# Side-chain preferences of a minibinder against Csa5

An arginine near the N-terminus of Csa5, a type I-A CRISPR-associated protein from the TACK group, places a positive charge at the edge of a largely helical site. Against this site stands an 81-residue minibinder with three helices.

Target: MNLKKYRDIAVLLSAVSLYSEAYSLVDRLANALSPEVAGKVVYEAARNLDTLIRRRESDFGIFEEEREGKAIVRVVMEREDKRIEYVIPGRLPSHYLIEEFLEEVKKDVSIARNVAALAMSMVAEAHASKF

Starting binder: MDLLDVLEEMREEAKEIAEELKRRIETTDDPDAAYLEEKDRFGEVMEEIMERHGVPEEEREELSILGSFSFLKYLSIFLPR

Each step mutates the best binder so far, called the parent. All structures and outcomes are model predictions, untested by experiment.

## 1. P31W + I77D

Binder Pro31, in helix 2, grazes target Ala32 and Leu33, while Ile77, in helix 3, brushes target Arg28. The variant is far less likely to bind, by the model, and has no reliable placement. Tryptophan may crowd the interface, or aspartate may destabilize its helix; the two effects cannot be separated.

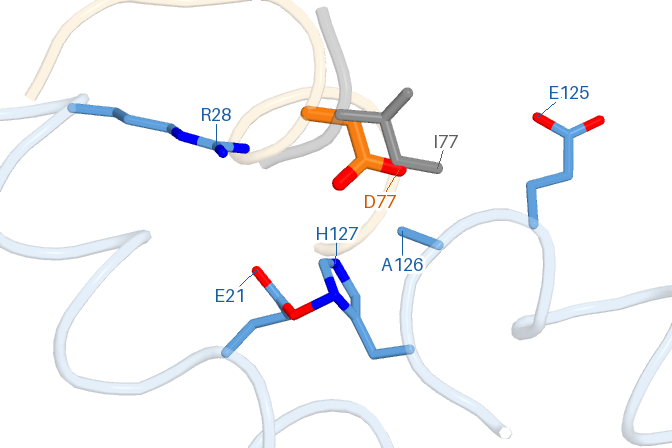
I77D overlaid on the parent's pose near target Glu21 and Arg28, with the old side chain gray, the new one orange and target residues blue. The close-ups each come from a single predicted structure, whose polar contacts are dashed; the text goes by what most predictions agree on, which may be fewer bonds.

## 2. E59G + F69W

In helix 3, Glu59 forms a salt bridge with target Arg7, and Phe69 nestles among target Ser14, Leu18, Asn48, Leu49 and Leu52. The pair is predicted to diminish binding. The resulting pose is uncertain, and either the lost charge or an oversized ring could be responsible.

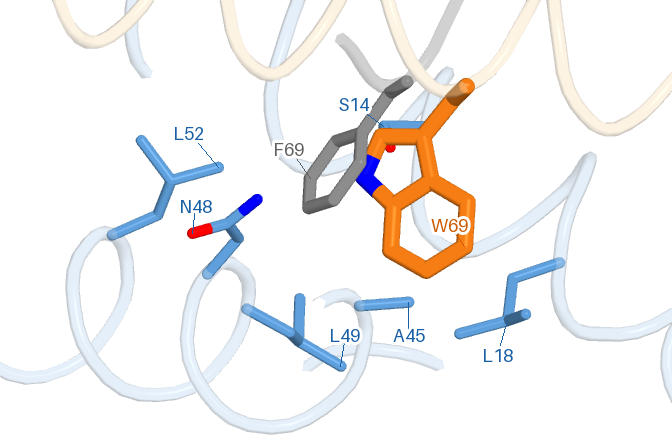
F69W with target Ser14, Leu18, Leu49 and Leu52.

## 3. S76L

Ser76, in helix 3, rests on target Leu25 and hydrogen-bonds through its backbone to Arg28. Predicted binding is essentially unchanged, so the parent stays. Leucine keeps both interactions and also reaches target Glu21 and Ser24, polar neighbors that probably offer it little hydrophobic burial.

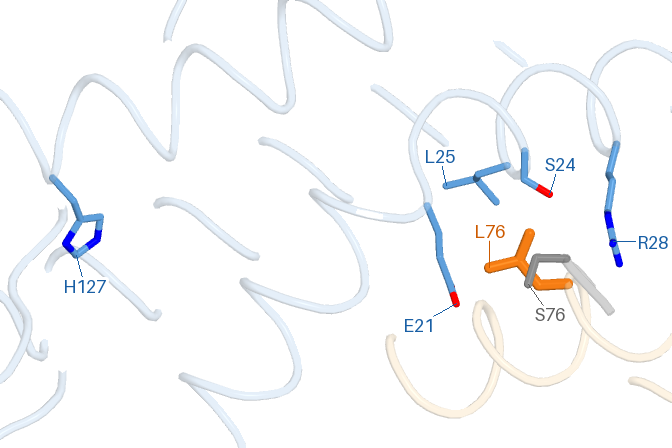
S76L beside target Glu21, Ser24, Leu25 and Arg28.

## 4. Y74N + R81T

Tyr74, in helix 3, has no lasting target contact, and terminal Arg81 lies against the like-charged target Arg28. The model finds the variant about as likely to bind as the parent, which is retained. The pose moves, Asn74 stays clear of the target, and Thr81 skims Arg28 and Asn31. Any relief of repulsion may be offset by lost packing.

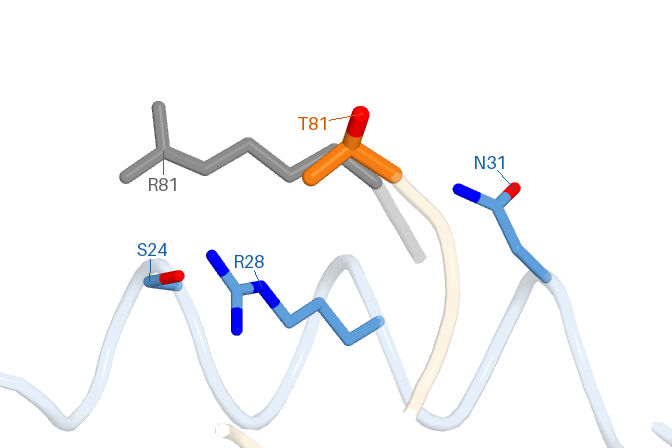
R81T near target Arg28 and Asn31.

## 5. I65P

Ile65 sits within helix 3, against target Asn48, Thr51 and Leu52. Proline is predicted to diminish binding sharply, and no dependable pose emerges. Lacking a backbone amide hydrogen, it probably distorts the main binding helix while also giving up isoleucine's packing.

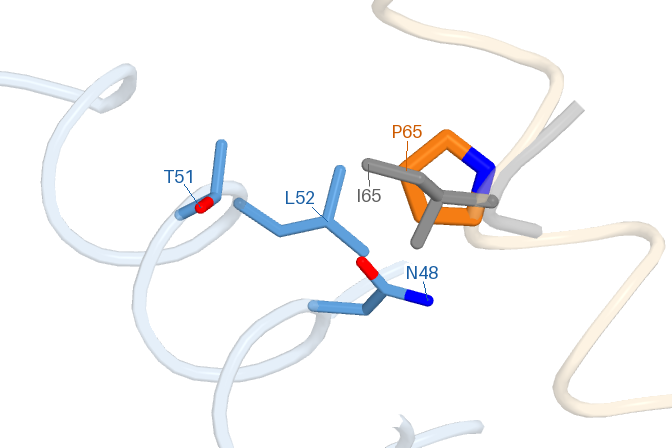
I65P overlaid on the parent's pose beside target Asn48, Thr51 and Leu52.

## 6. S76Q

Glutamine replaces the serine that touches target Leu25 and Arg28. Binding is predicted to stay level, and the mutation is not kept. In a shifted pose, Gln76 preserves those contacts and hydrogen-bonds to target Ser24, a bond that may do little more than replace one to water.

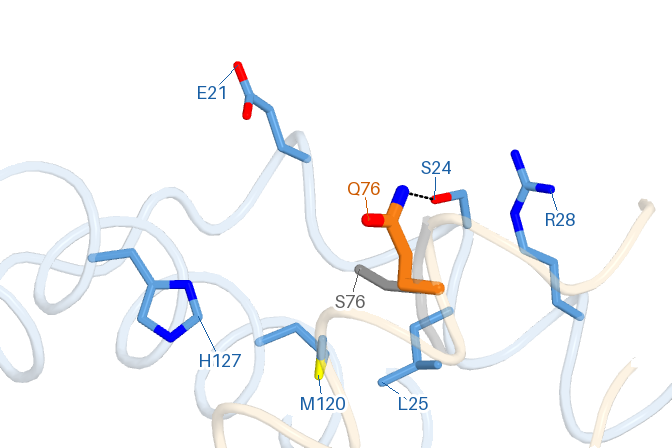
S76Q with target Ser24, Leu25 and Arg28.

## 7. E8P

Glu8, in helix 1, makes no persistent contact with Csa5. The model sees no appreciable change in binding, and the parent stands. Pro8 is likewise out of contact, suggesting that a disturbance here matters less than one in helix 3.

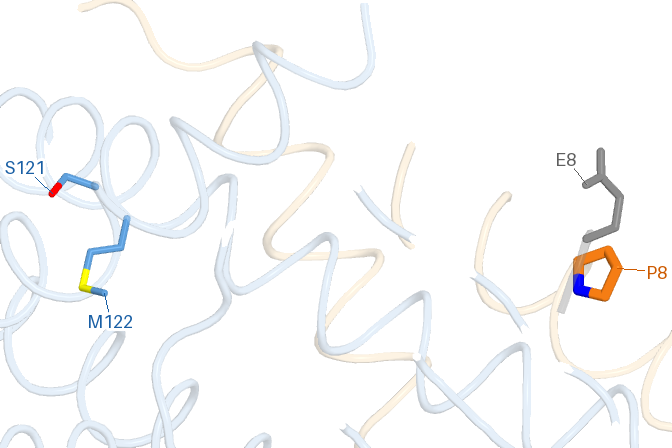
E8P with target Ser121 and Met122.

## 8. F69Y + S76F

Phe69 gains a hydroxyl amid target Ser14, Leu18 and Leu49, while Ser76, on target Leu25, becomes aromatic. By the model, this variant is less likely to bind. Its placement is unreliable, leaving open whether the added polarity or the added bulk is at fault.

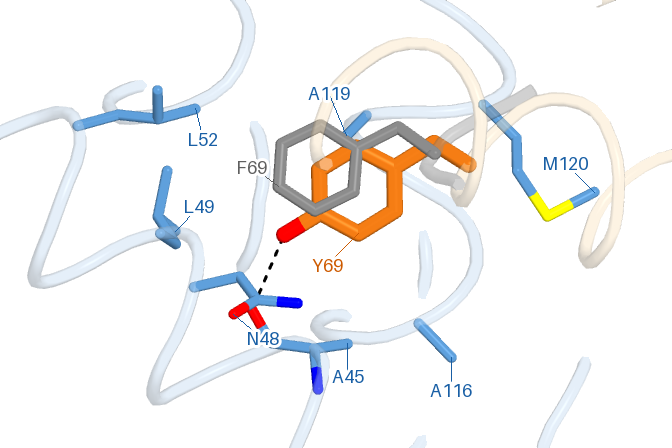
F69Y near target Ala45, Asn48, Leu49 and Leu52.

## 9. F69Y + S76D

The same tyrosine is now paired with aspartate in place of Ser76, next to target Leu25 and Arg28. Predicted binding falls steeply, with no credible pose. Since only position 76 differs from step 8, aspartate appears less suitable than phenylalanine alongside Tyr69, perhaps because its charge lies near target Leu25 and Glu21.

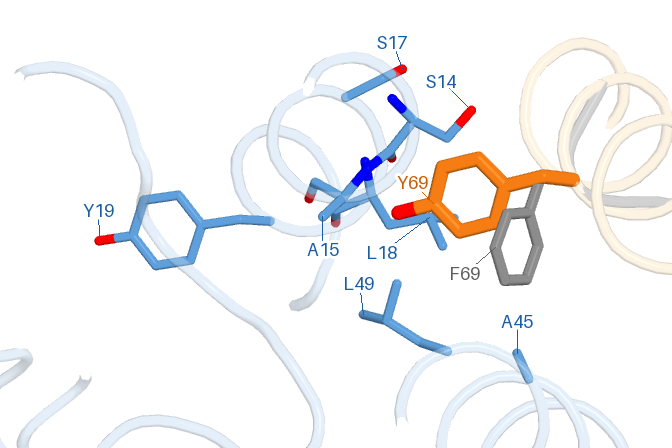
F69Y overlaid on the parent's pose among target Ser14, Ser17, Leu18 and Leu49.

## 10. L3D

Binder Leu3, at the start of helix 1, leans on target Arg7. The mutation is predicted to boost binding, and the variant becomes the parent. Asp3 forms a salt bridge with Arg7, plausibly a better match for an exposed positive charge. The pose also adjusts: binder Glu62 gains a salt bridge to target Arg55, while Phe69 leaves target Leu52.

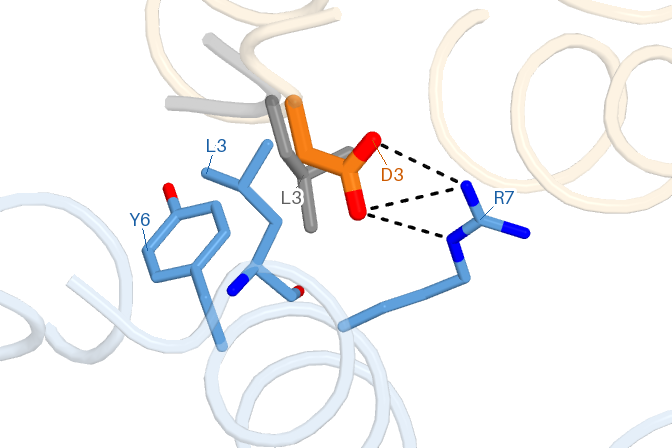
L3D beside target Leu3, Tyr6 and Arg7.

## 11. E59Y

In the new parent, Glu59 forms salt bridges with target Lys4 and Arg7. Tyrosine makes the design less likely to bind, by the model. It merely grazes Lys4, and binder Leu66 loses touch with target Ala10. A neutral ring apparently cannot replace the acid at this basic patch.

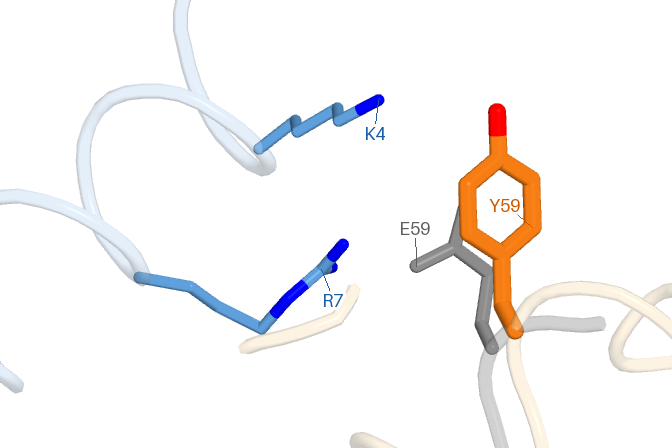
E59Y with target Lys4 and Arg7.

## 12. L66G

Leu66, in helix 3, fits against target Arg7, Ala10, Val11 and Leu52. A large loss of binding is predicted, and the model cannot place the variant with confidence. Glycine probably leaves a hydrophobic cavity and makes the helix more flexible.

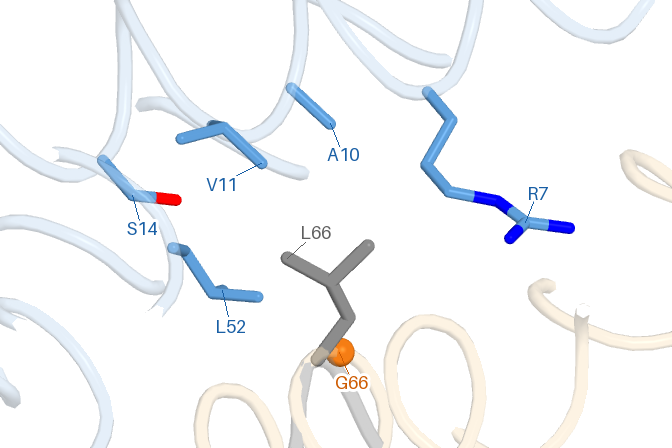
L66G overlaid on the parent's pose near target Arg7, Ala10, Val11 and Leu52.

## 13. E62K + L79Y

Glu62, in helix 3, touches target Leu52 and pairs with Arg7, Arg55 and Arg56; Leu79, in the tail, contacts target Ala32. Together the mutations are predicted to diminish binding greatly, leaving no trustworthy pose. Lysine among arginines should be repelled, although the bulkier Tyr79 may contribute.

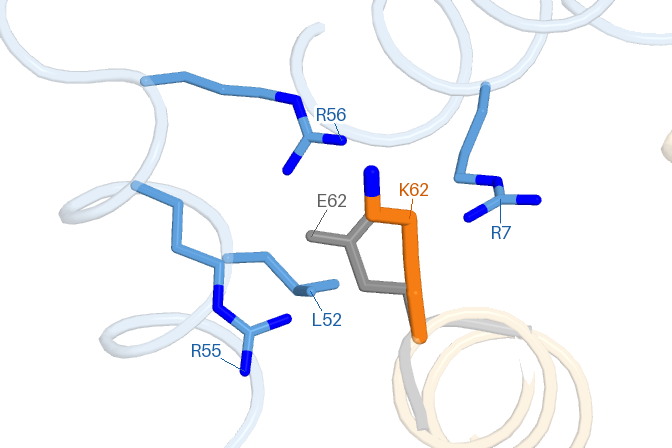
E62K overlaid on the parent's pose amid target Arg7, Arg55 and Arg56.

## 14. S68M + I77S

Within helix 3, Ser68 has no stable target contact and Ile77 only brushes target Arg28. The variant is more likely to bind, by the model, and both mutations carry forward. Neither residue gains a contact, so the cause is unclear. The benefit may come from a shifted pose that brings binder Leu75 and Leu79 onto target Leu29, although Ile25 leaves target Ala32.

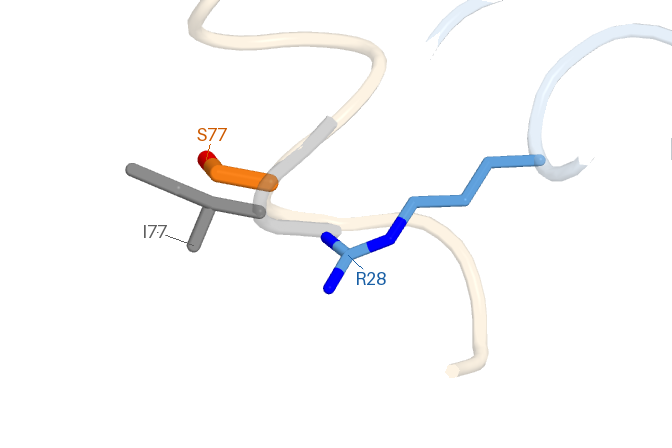
I77S near target Arg28.

## 15. F69Y + L75Y

Phe69 now lies against target Ser14, Ser17, Leu18 and Leu49, and Leu75, further along helix 3, meets target Leu29. The model predicts a boost in binding, making this the new parent.

Tyr69 keeps the ring's packing and hydrogen-bonds to Ser17 and the backbone of Leu18. Tyr75 stays on Leu29, and binder Pro80 gains a backbone hydrogen bond to target Asn31 as Ser76 loses its bond to Arg28. Neither mutation can be credited alone. The contrast with steps 8 and 9 suggests that Tyr69 depends on context, since both its partner mutation and the parent differ here.

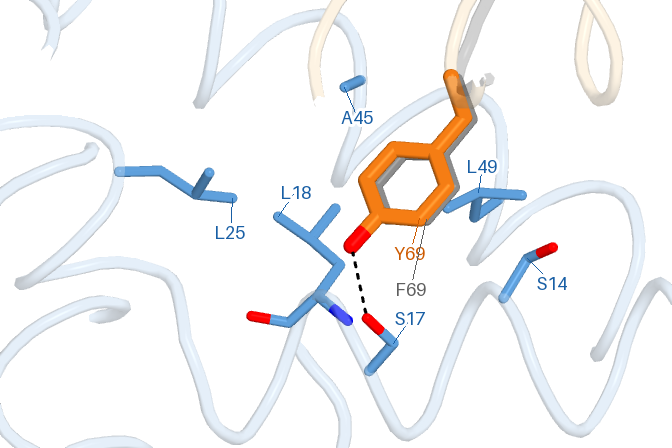
F69Y among target Ser14, Ser17, Leu18 and Leu49.

## 16. E62Y + L66W

Aromatic rings replace Glu62, which pairs with target Arg7, Arg55 and Arg56, and Leu66, which covers target Ala10 and Val11. Binding is predicted to drop substantially. Tyr62 touches only Arg7 and Trp66 only Ala10. As the pose moves, Asp3 loses its salt bridge and Tyr69 its bond to the target's Leu18 backbone, suggesting that lost charge and added bulk disturb the wider interface.

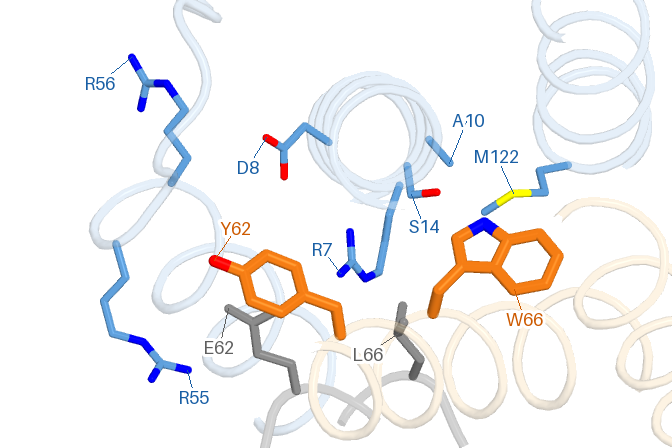
E62Y + L66W with target Arg7, Ala10, Arg55 and Arg56.

## 17. L36P

Leu36, in helix 2, has no sustained contact with the target. The variant is neither more nor less likely to bind, by the model, and is set aside. Pro36 also makes no contact, which may explain the tolerance, though proline could still strain the fold.

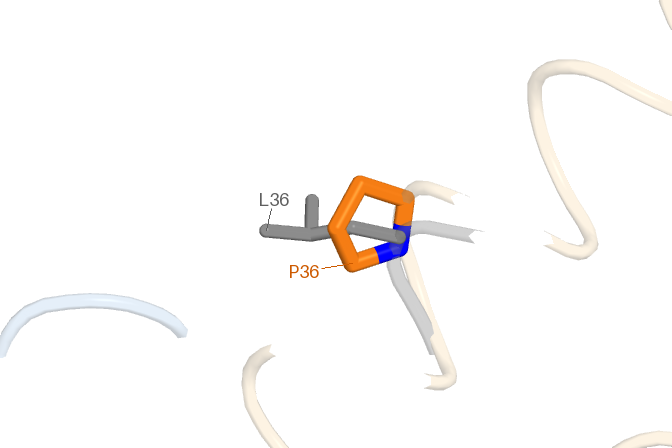
L36P, with no target residue close enough to show.

## 18. L66F + L72Q

Along helix 3, Leu66 contacts target Ala10 and Val11, and Leu72 contacts target Leu29 and Val41. This combination is predicted to diminish binding severely, and its pose is unresolved. Phenylalanine may fit poorly, glutamine may bury a polar group against nonpolar surface, or both.

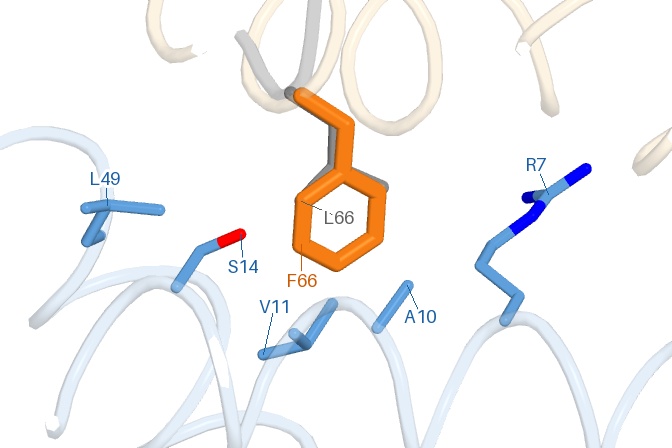
L66F overlaid on the parent's pose near target Ala10, Val11 and Ser14.

## 19. V45I

Binder Val45, in helix 2, does not engage the target consistently. Predicted binding holds steady, and the parent remains. Ile45 adds no target contact, as expected of a conservative change outside the interface.

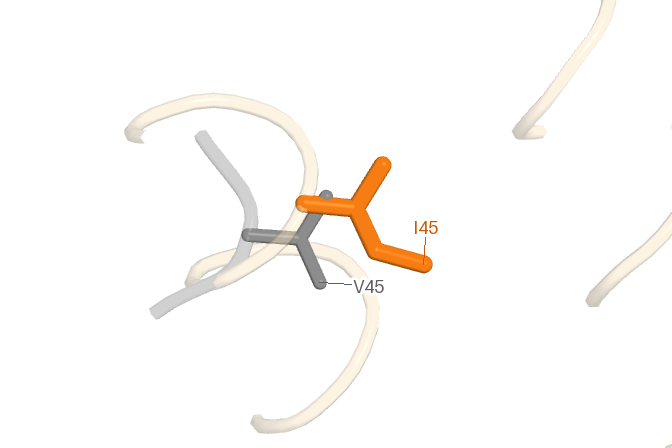
V45I, with no target residue within drawing distance.

## What Csa5 asks of a binder

The best design is that of step 15, carrying L3D + S68M + F69Y + L75Y + I77S. By the model, it is far more likely to bind than the starting binder, and its interface is confidently predicted.

Final binder: MDDLDVLEEMREEAKEIAEELKRRIETTDDPDAAYLEEKDRFGEVMEEIMERHGVPEEEREELSILGMYSFLKYYSSFLPR

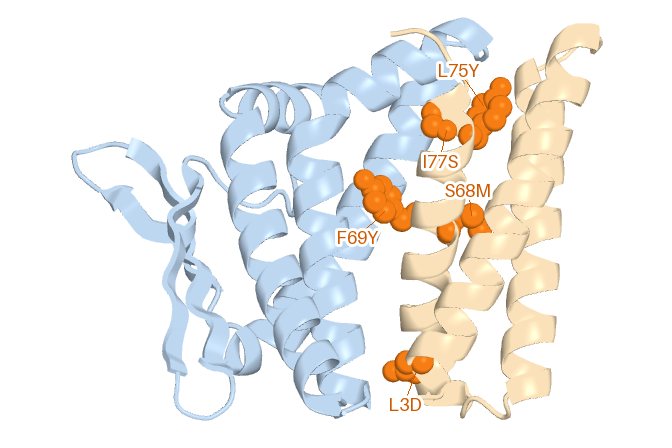
The final complex, with the target pale blue, the binder pale orange and side chains that differ from the start as orange spheres.

The predictions favor acids at binder positions 3, 59 and 62 around target Arg7, with Glu61 and Glu62 meeting Arg55 and Glu62 also reaching Arg56. Helix 3 supplies the hydrophobic center: Ile65 against target Leu49 and Leu52, Leu66 against Ala10 and Val11, and Leu72 against Leu29 and Val41. Position 69 suits an aromatic ring, with tyrosine able to bond to target Ser17 in the right context.

Toward the tail, binder Tyr75 and Leu79 cover target Leu29. Binder Asp32, bonded to target Ser34, and Lys73, paired with target Glu21, add polar contacts that no step probes. Lengthening Ser76 to leucine or glutamine brings no predicted gain.

The predictions argue against removing the acids that face the basic patch, and against proline or glycine in the center of helix 3. On the weaker evidence of paired mutations, they also disfavor large rings at 66, a polar residue at 72 and aspartate at 76.